# Substitutions in a nanobody modelled against a fungal Rua1 C-terminal domain protein

The target is a transcription regulator Rua1 C-terminal domain-containing protein from Fungi incertae sedis, and its sequence may represent one domain: MPSFDLAPADIGNPDARPRRQKARFDGDLYTPQWVRYSGQTKEGFCQHCKPGKWLQLKNSAYWYHVQFYHGISATSGHYYRAPLQMSTFENGIKGVCHQCREVVAVCHAKKKDMALWFRHAHKCHVHHKPKSLKKR

The starting binder is a 117-residue nanobody (VHH): QVQLVESGGGLVQPGGSLRLSCAASRSFSPFTEEGWYRQAPGKERESVASHLGNVVIKYADSVKGRFTISRDNAKNTVYLQMNSLKPEDTAVYYCTTYNFVTQEESWGQGTQVTVSS

Predicted starting complex, target first:
Amino acid sequence: MPSFDLAPADIGNPDARPRRQKARFDGDLYTPQWVRYSGQTKEGFCQHCKPGKWLQLKNSAYWYHVQFYHGISATSGHYYRAPLQMSTFENGIKGVCHQCREVVAVCHAKKKDMALWFRHAHKCHVHHKPKSLKKR
Amino acid sequence: QVQLVESGGGLVQPGGSLRLSCAASRSFSPFTEEGWYRQAPGKERESVASHLGNVVIKYADSVKGRFTISRDNAKNTVYLQMNSLKPEDTAVYYCTTYNFVTQEESWGQGTQVTVSS
């Protein structure tokens, strides 16, 4: 359970209280478990960040963040597959994609993120939708 | 947080060998860099060797050909085989991990390696 502190501007605002949201299916890492506010200002809580942070849903900030910062498929709700084989180069790491069989940039030496790989995986890989939560 | 426990340090004569171990509290993801740093007295901390996934991505120039990093996925353990040890290899050696997905960094408490005649 994440710990939530209200900002001073939110004190006395019932809309600012975090509330749980049902998962689309078991193991869904994509859909936020916690949301706050409503309408155009609705936000989802990214539990994948350290520390966690609130991002807007209606301007797609939350959705792009989870997909490309954390590498989670909107369709499958799971992490993108890793490269089959990685190797070092002067300016970073490259890897072999299982789907297109190409050598693809994975990360830059100094960026400490995998955004290059995740953007490739998003466009290139096949993503399978799990079964829905029927009993809920 | 991944918890890291180093072992295998000690006192050894020049030309000798040691094998450092780093046991992790959970499996390494393919997006986690695992590695070894060292810090000698009066010197800055330096990277010695690292993996990303199953790929060795770095050796310090001063240890190439003498040190070998490896991993046993079944035991969630990273090793540093140190051969042909020299007095300048004397340092505290730290096991480290960095998760590229969560950007979480973890360090062990370190193990002392002393190379002395």
């Amino acid at each position: 359970m994440p710990s939530f502190d209200l900002a001073p501007a939110d004190i006395g605002n019932p809309d600012a209280r975090p509330r749980r949201q049902k998962a689309r299916f078991d193991g869904d890492l994509y859909t936020p478990q916690w949301v706050r506010y409503s309408g155009q200002t609705k936000e989802g809580f990214c539990q994948h960040c350290k520390p966690g942070k609130w991002l807007q849903l209606k301007n797609s900030a939350y959705w792009y963040h989870v997909q490309f910062y954390h590498g989670i498929s909107a369709t499958s709700g799971h992490y993108y597959r890793a490269p089959l084989q990685m190797s070092t180069f002067e300016n970073g790491i490259k890897g072999v994609c299982h789907q297109c069989r190409e050598v693809v940039a994975v990360c830059h030496a100094k960026k400490k993120d995998m955004a290059l790989w995740f953007r490739h995986a998003h466009k290139c890989h096949v993503h399978h939708k799990p079964k829905s939560l029927k009993k809920r | 947080q991944v918890q890291l426990v180093e072992s295998g340090g000690g006192l050894v004569q020049p030309g000798g060998s040691l094998r450092l171990s780093c046991a992790a509290s959970r499996s390494f993801s393919p997006f986690t860099e695992e590695g070894w740093y060292r810090q000698a007295p009066g010197k800055e901390r330096e990277s010695v060797a690292s993996h990303l996934g199953n790929v060795v991505i770095k050796y310090a120039d001063s240890v190439k050909g003498r040190f070998t990093i490896s991993r046993d996925n079944a035991k969630n353990t990273v090793y540093l085989q140190m051969n042909s040890l020299k007095p300048e290899d004397t340092a505290v050696y730290y096991c480290t991990t960095y998760n590229f997905v969560t950007q979480e960094e973890s360090w062990g408490q370190g193990t002392q390696v002393t190379v002395s005649s």

The site combines helical target residues (Tyr69, His70, Trp117, Phe118), strand residues (including Met86 and Ile93) and loop residues (including Lys50, Tyr79, Ala82 and Lys112 to Met114). Numbering is sequential along each chain, with no antibody scheme applied. All structures and binding outcomes here are predicted by computation, and none is measured.

In the starting model, the binder's CDR1 loop places Pro30 against target Ala82, and Phe31 against Ala82, Met114, Trp117 and Phe118. Its CDR2 loop covers Met86 and Ile93. From CDR3, Tyr98 and Phe100 meet the Lys112 loop, Val101 and Gln103 lie near His70 and Tyr69, and Glu104 forms a salt bridge with Lys50. Each mutant is built from, and compared with, the best design so far, called the parent sequence.

## 1. T32V and V101A

Binder Thr32, in CDR1, has no consistent target contact. Val101, in CDR3, touches target His70 and Tyr79 and hydrogen-bonds to His70 through its backbone. The double mutant is predicted to be the stronger binder and becomes the parent sequence.

Val32 also lacks a consistent contact. Ala101 keeps its interactions with His70 but leaves Tyr79, which binder Ser29, Pro30 and Phe31 now reach. A smaller residue at 101 may let CDR1 settle onto that ring, although neither substitution is tested alone.

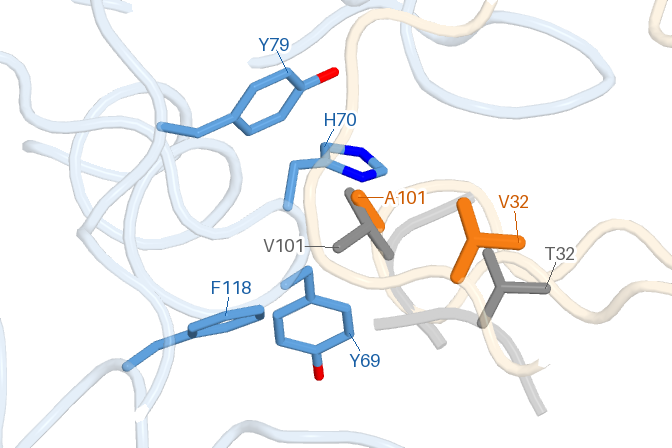
V101A and T32V near target Tyr69, His70, Tyr79 and Phe118, with old side chains in gray, new ones in orange and target residues in blue. Throughout, dashed lines are the polar contacts of just the one model drawn; only those that persist from model to model count as bonds in the text.

## 2. F31L and L52V

Binder Phe31 rests against target Gly71, Tyr79, Tyr80, Ala82, Met114 and Phe118, while Leu52, in CDR2, touches Met86. If both substitutions are made, the binder is expected to bind far worse, so the parent sequence stays.

The mutant has no reliable modelled position on the target. Both changes shrink hydrophobic side chains and may leave gaps, but this comparison cannot separate their effects.

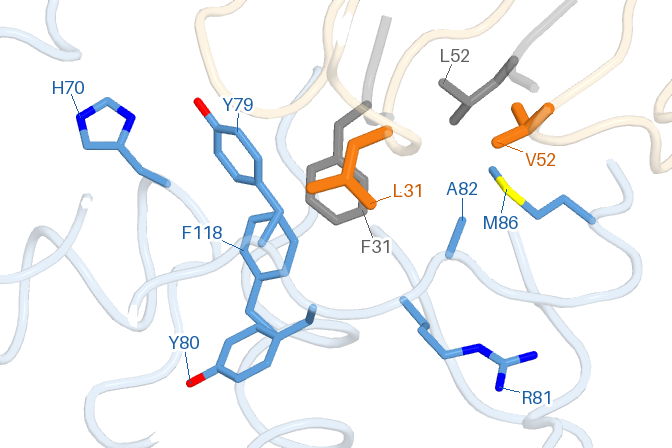
F31L and L52V with target residues including Tyr79, Ala82, Met86 and Phe118.

## 3. Y98E

Binder Tyr98, in CDR3, lies against target Lys112 and hydrogen-bonds to its backbone. The Y98E mutant is predicted to show much weaker binding than the parent sequence, and is dropped.

No dependable complex emerges. Glutamate could in principle pair with lysine, but the result suggests that a charge cannot replace the tyrosine's ring and hydrogen bond.

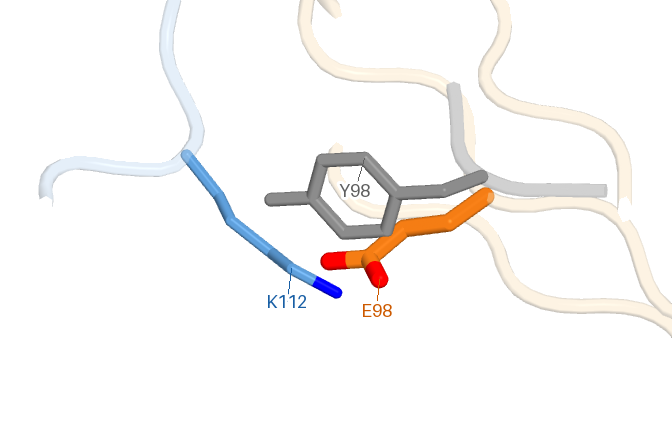
Y98E beside target Lys112.

## 4. F31L

This mutant changes only binder Phe31, which occupies the largely hydrophobic patch around target Tyr79, Ala82, Met114 and Phe118. The predicted effect is strongly unfavorable for binding, and the substitution is not kept.

The binder's placement is again uncertain, so F31L is enough to cause a loss like that of mutant 2. Leucine is hydrophobic but probably cannot cover the patch as a flat aromatic ring does.

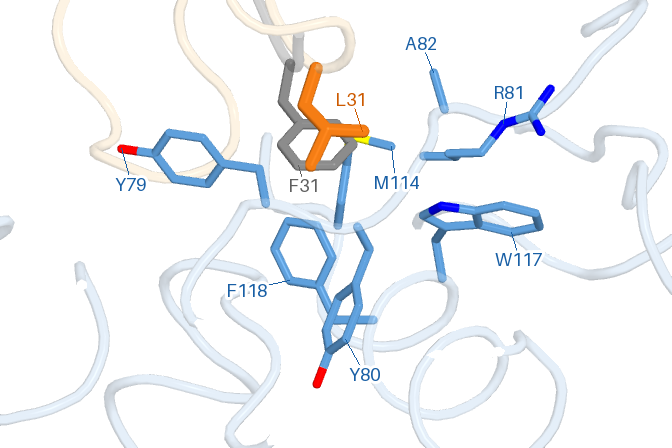
F31L among target residues including Tyr79, Tyr80, Ala82, Met114 and Phe118.

## 5. P30A and V55I

Binder Pro30 touches target Tyr79, and Val55, in CDR2, touches Gln85 and Met86. Built from the parent sequence, this mutant is modelled as much the weaker binder and is set aside.

The prediction does not settle on a binding arrangement. Losing proline may loosen CDR1, or isoleucine may crowd the target strand, and either could be responsible.

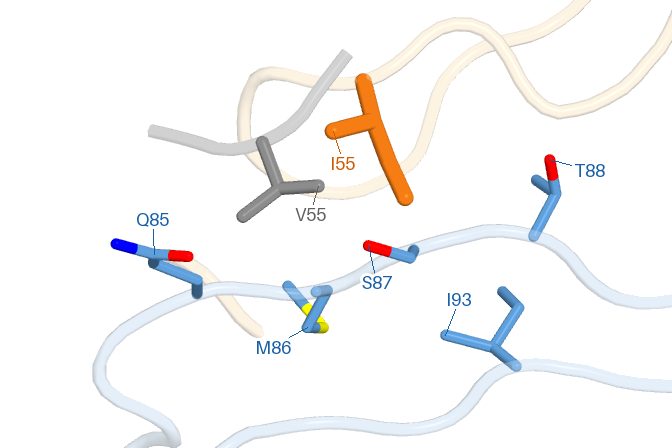
V55I beside target Gln85, Met86, Ser87, Thr88 and Ile93.

## 6. F28I

Binder Phe28, in CDR1, only grazes target Tyr79. With F28I, the binder is expected to bind about equally well, and the parent sequence is unchanged.

Ile28 makes no lasting contact. This position appears to lie at the rim of the interface, where an aromatic ring adds little.

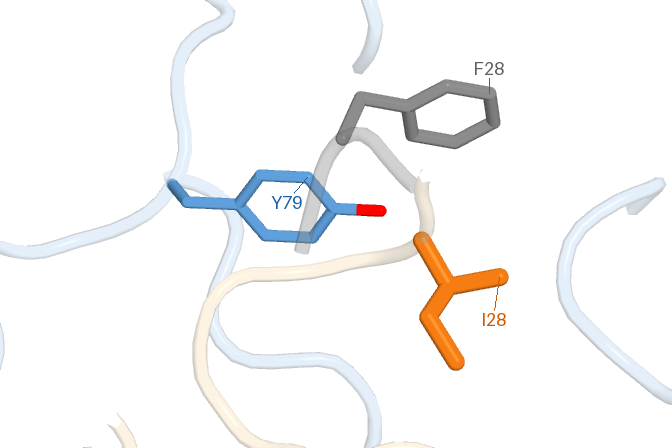
F28I near target Tyr79.

## 7. A101S

Binder Ala101 touches target His70 and hydrogen-bonds to it through the binder's backbone. The A101S mutant is predicted to bind on par with the parent sequence, which keeps alanine.

Ser101 retains that bond, adds one to the His70 backbone and touches Tyr79. Binder Phe31 also reaches target Arg81, and binder Gln103 bonds to the Tyr69 backbone. The new polar contacts may only repay the cost of shedding bound water.

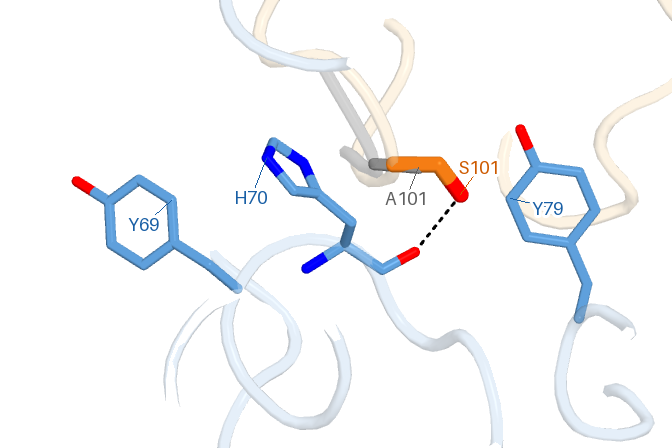
A101S beside target Tyr69, His70 and Tyr79.

## 8. P30I and F31N

Binder Pro30 and Phe31 both meet target Tyr79, and Phe31 extends to Met114 and Phe118. The computed effect of replacing them is highly unfavorable for binding, and neither change is carried forward.

The mutant cannot be placed with confidence. A small, polar asparagine seems poorly suited to the hydrophobic patch, though the loss of proline may also contribute.

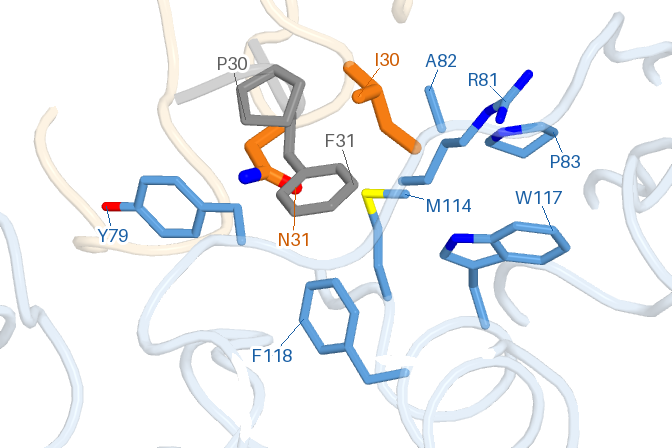
F31N and P30I with target residues including Tyr79, Ala82, Met114 and Phe118.

## 9. F31W and E33R

Binder Phe31 fills the patch between target Tyr79 and Phe118, and nearby Glu33 forms a salt bridge with target Lys112. The double mutant is predicted to be by far the weaker binder, leaving the parent sequence in place.

No trustworthy bound structure results. Arginine would put a positive charge near Lys112, while tryptophan demands more room than phenylalanine.

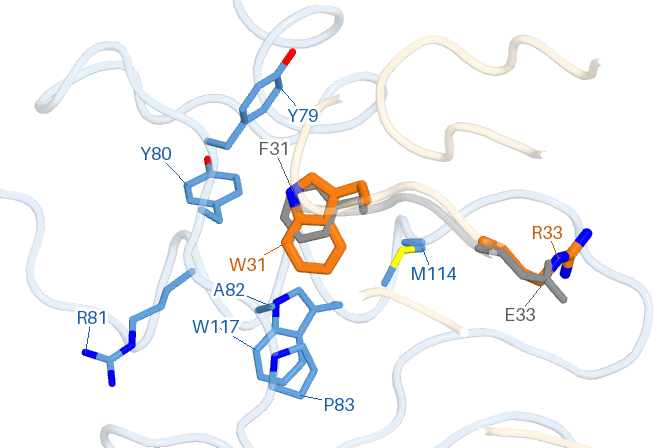
F31W and E33R with target residues including Tyr79, Ala82, Met114 and Trp117.

## 10. F31W

Here tryptophan replaces binder Phe31, with its contacts to target Gly71, Tyr79 and the surrounding patch, while Glu33 remains. If this substitution is made, the binder is expected to bind worse, so it is not adopted.

Trp31 stays on the patch, gaining Arg81 and Trp117 and losing Gly71. The larger ring probably fits less well despite its wider reach. The loss is milder than in mutant 9, which suggests that E33R adds harm there.

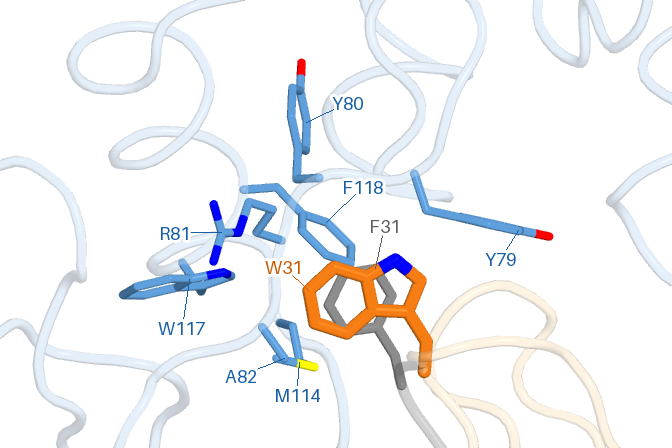
F31W among target Tyr79, Tyr80, Arg81, Ala82, Met114, Trp117 and Phe118.

## 11. E34M

Binder Glu34, in CDR1, has no consistent contact with the target. The E34M mutant is predicted to show stronger binding, and it becomes the parent sequence.

Met34 has no such contact either. Elsewhere, binder Phe100 gains target Met86 and binder Ala101 gains Phe118. Val55 leaves Gln85 and Met86, and Ala101 loses its hydrogen bond to His70. These shifts do not clearly explain the gain, which may arise within the nanobody through better support of its loops.

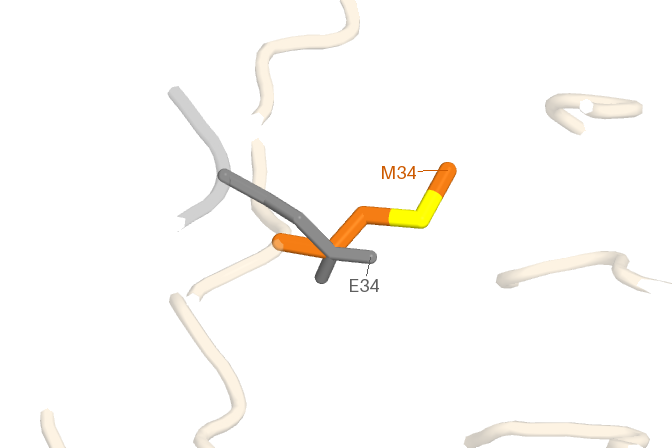
E34M, with no target residue close enough to be drawn.

## 12. V55S and N99D

Binder Val55 now touches target Leu84, while Asn99, in CDR3, has no persistent contact. The modelled effect of the pair is favorable for binding, and both enter the parent sequence.

Ser55 touches Met86 and hydrogen-bonds to its backbone, and the backbone of binder Ile57 bonds to target Thr88. Ala101 regains its bond to His70. Binder Arg26 no longer sits near the like-charged target Lys50, although the Glu33–Lys112 salt bridge and the Phe31–Gly71 contact are lost. A small hydroxyl residue plausibly suits the strand's exposed backbone. Asp99 makes no steady contact, but it may still share the credit.

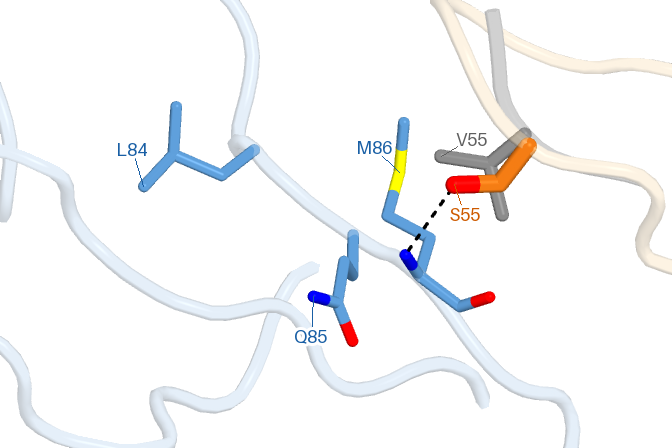
V55S beside target Leu84, Gln85 and Met86, with the old binder laid onto the new pose.

## 13. P30T and Y98F

Binder Pro30 rests on target Tyr79, and Tyr98 both touches Lys112 and bonds to its backbone. Against the parent sequence, this mutant is predicted to be a far weaker binder and is discarded.

Thr30 meets Ala82 in place of Tyr79, and Phe98 keeps the Lys112 contact without the hydrogen bond. The Glu33 salt bridge returns and Ala101 reaches Tyr79, apparently without compensating. The missing hydroxyl, a less constrained CDR1, or both could explain the loss.

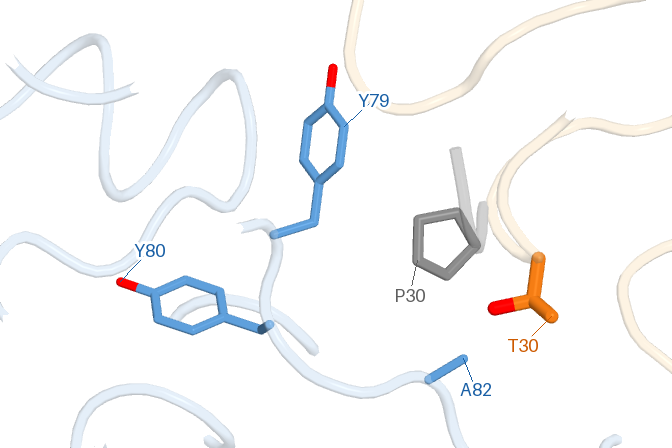
P30T near target Tyr79, Tyr80 and Ala82.

## 14. F31L

In the current parent sequence, binder Phe31 touches target Tyr79, Tyr80, Ala82, Met114 and Phe118. If F31L is made in this background, binding is expected to be much worse, and phenylalanine is retained.

This time the complex can be modelled. Leu31 keeps Met114 and Phe118 but loses Tyr79, Tyr80 and Ala82, while binder Ala101 and Gln103 pick up Tyr79 and Tyr69, respectively. Leucine appears too small to bridge the two sides of the patch.

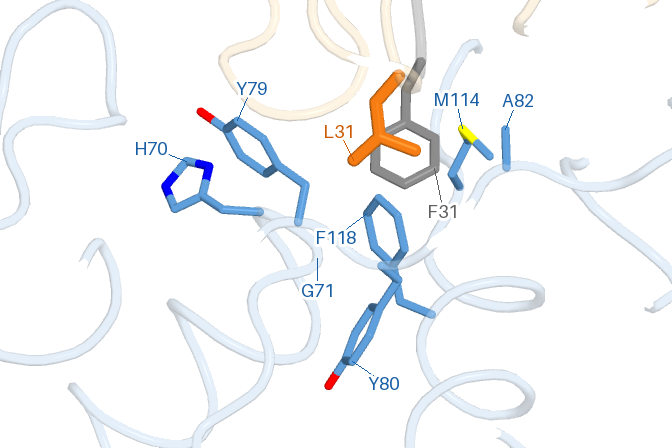
F31L among target residues including Tyr79, Tyr80, Ala82, Met114 and Phe118.

## 15. G53Y

Binder Gly53, in CDR2, makes only glancing contact with target Met86. The G53Y mutant is predicted to bind more weakly than the parent sequence, and is not kept.

Tyr53 reaches Ala82, binder Asn54 bonds to the target's Leu84 backbone, and the Glu33–Lys112 salt bridge forms. These gains do not account for the outcome. The loop may need glycine's small size or backbone freedom.

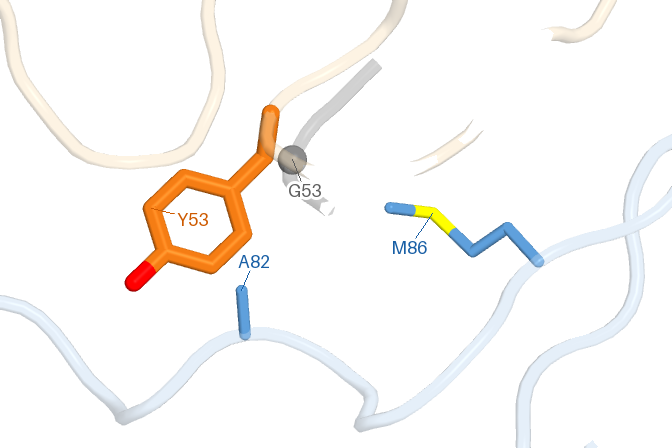
G53Y near target Ala82 and Met86.

## 16. S55D and Y98P

Binder Ser55 and Tyr98 touch target Met86 and Lys112, respectively, and each hydrogen-bonds to its partner's backbone. The predicted effect of replacing both is severely unfavorable for binding, so the parent sequence stands.

The model finds no convincing placement. Aspartate cannot donate a hydrogen bond as serine does, and proline removes the aromatic side chain and may distort CDR3. Their separate contributions are unknown.

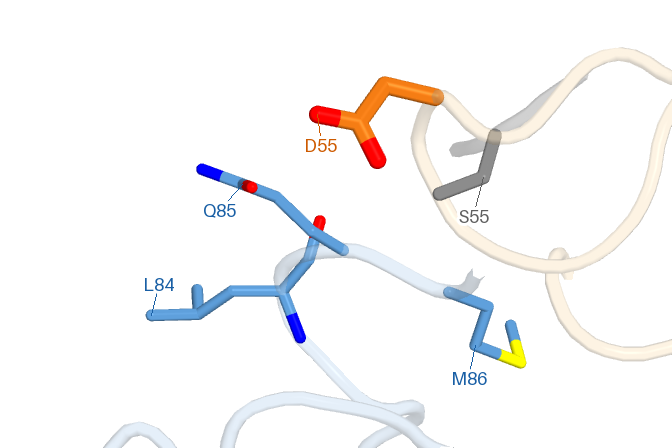
S55D beside target Leu84, Gln85 and Met86, with the mutant laid onto the earlier design's pose.

## The best design

Mutant 12, carrying T32V, E34M, V55S, N99D and V101A, is the best overall. It has a confidently modelled interface and is predicted to bind far better than the starting nanobody.

Its sequence is: QVQLVESGGGLVQPGGSLRLSCAASRSFSPFVEMGWYRQAPGKERESVASHLGNSVIKYADSVKGRFTISRDNAKNTVYLQMNSLKPEDTAVYYCTTYDFATQEESWGQGTQVTVSS

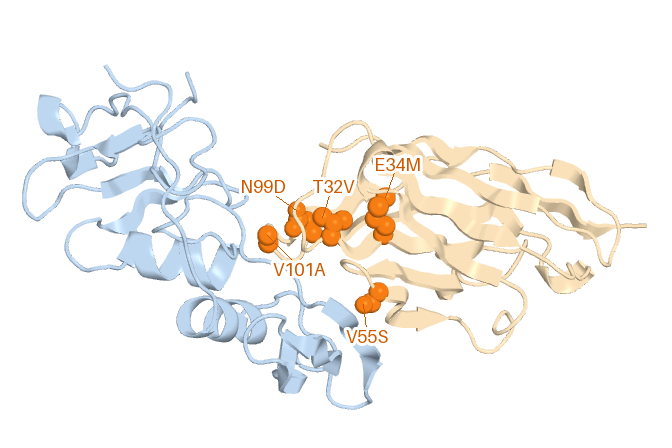
The whole final complex, with the target in pale blue, the binder in pale orange and side chains that differ from the start as orange spheres.

## What the predictions favor

The clearest preference is for phenylalanine at binder position 31, spanning target Tyr79, Tyr80, Ala82, Met114 and Phe118. The predictions also favor Tyr98, whose ring and hydroxyl suit target Lys112, with Phe100 covering the same loop. Pro30 against Tyr79 seems worth keeping, although it is never changed alone.

Along the target strand, the favored design places Leu52 and Ile57 on Met86, keeps Gly53 and uses Ser55 for a hydrogen bond to the backbone. A small residue, alanine or serine, suits binder position 101 beside His70. Methionine is favored over glutamate at 34 despite making no direct contact, and position 28 tolerates isoleucine.

The predictions argue against leucine or tryptophan at 31, glutamate at 98, tyrosine at 53 and, probably, a positive charge at 33 near Lys112. Added contacts alone do not ensure better predicted binding at this site.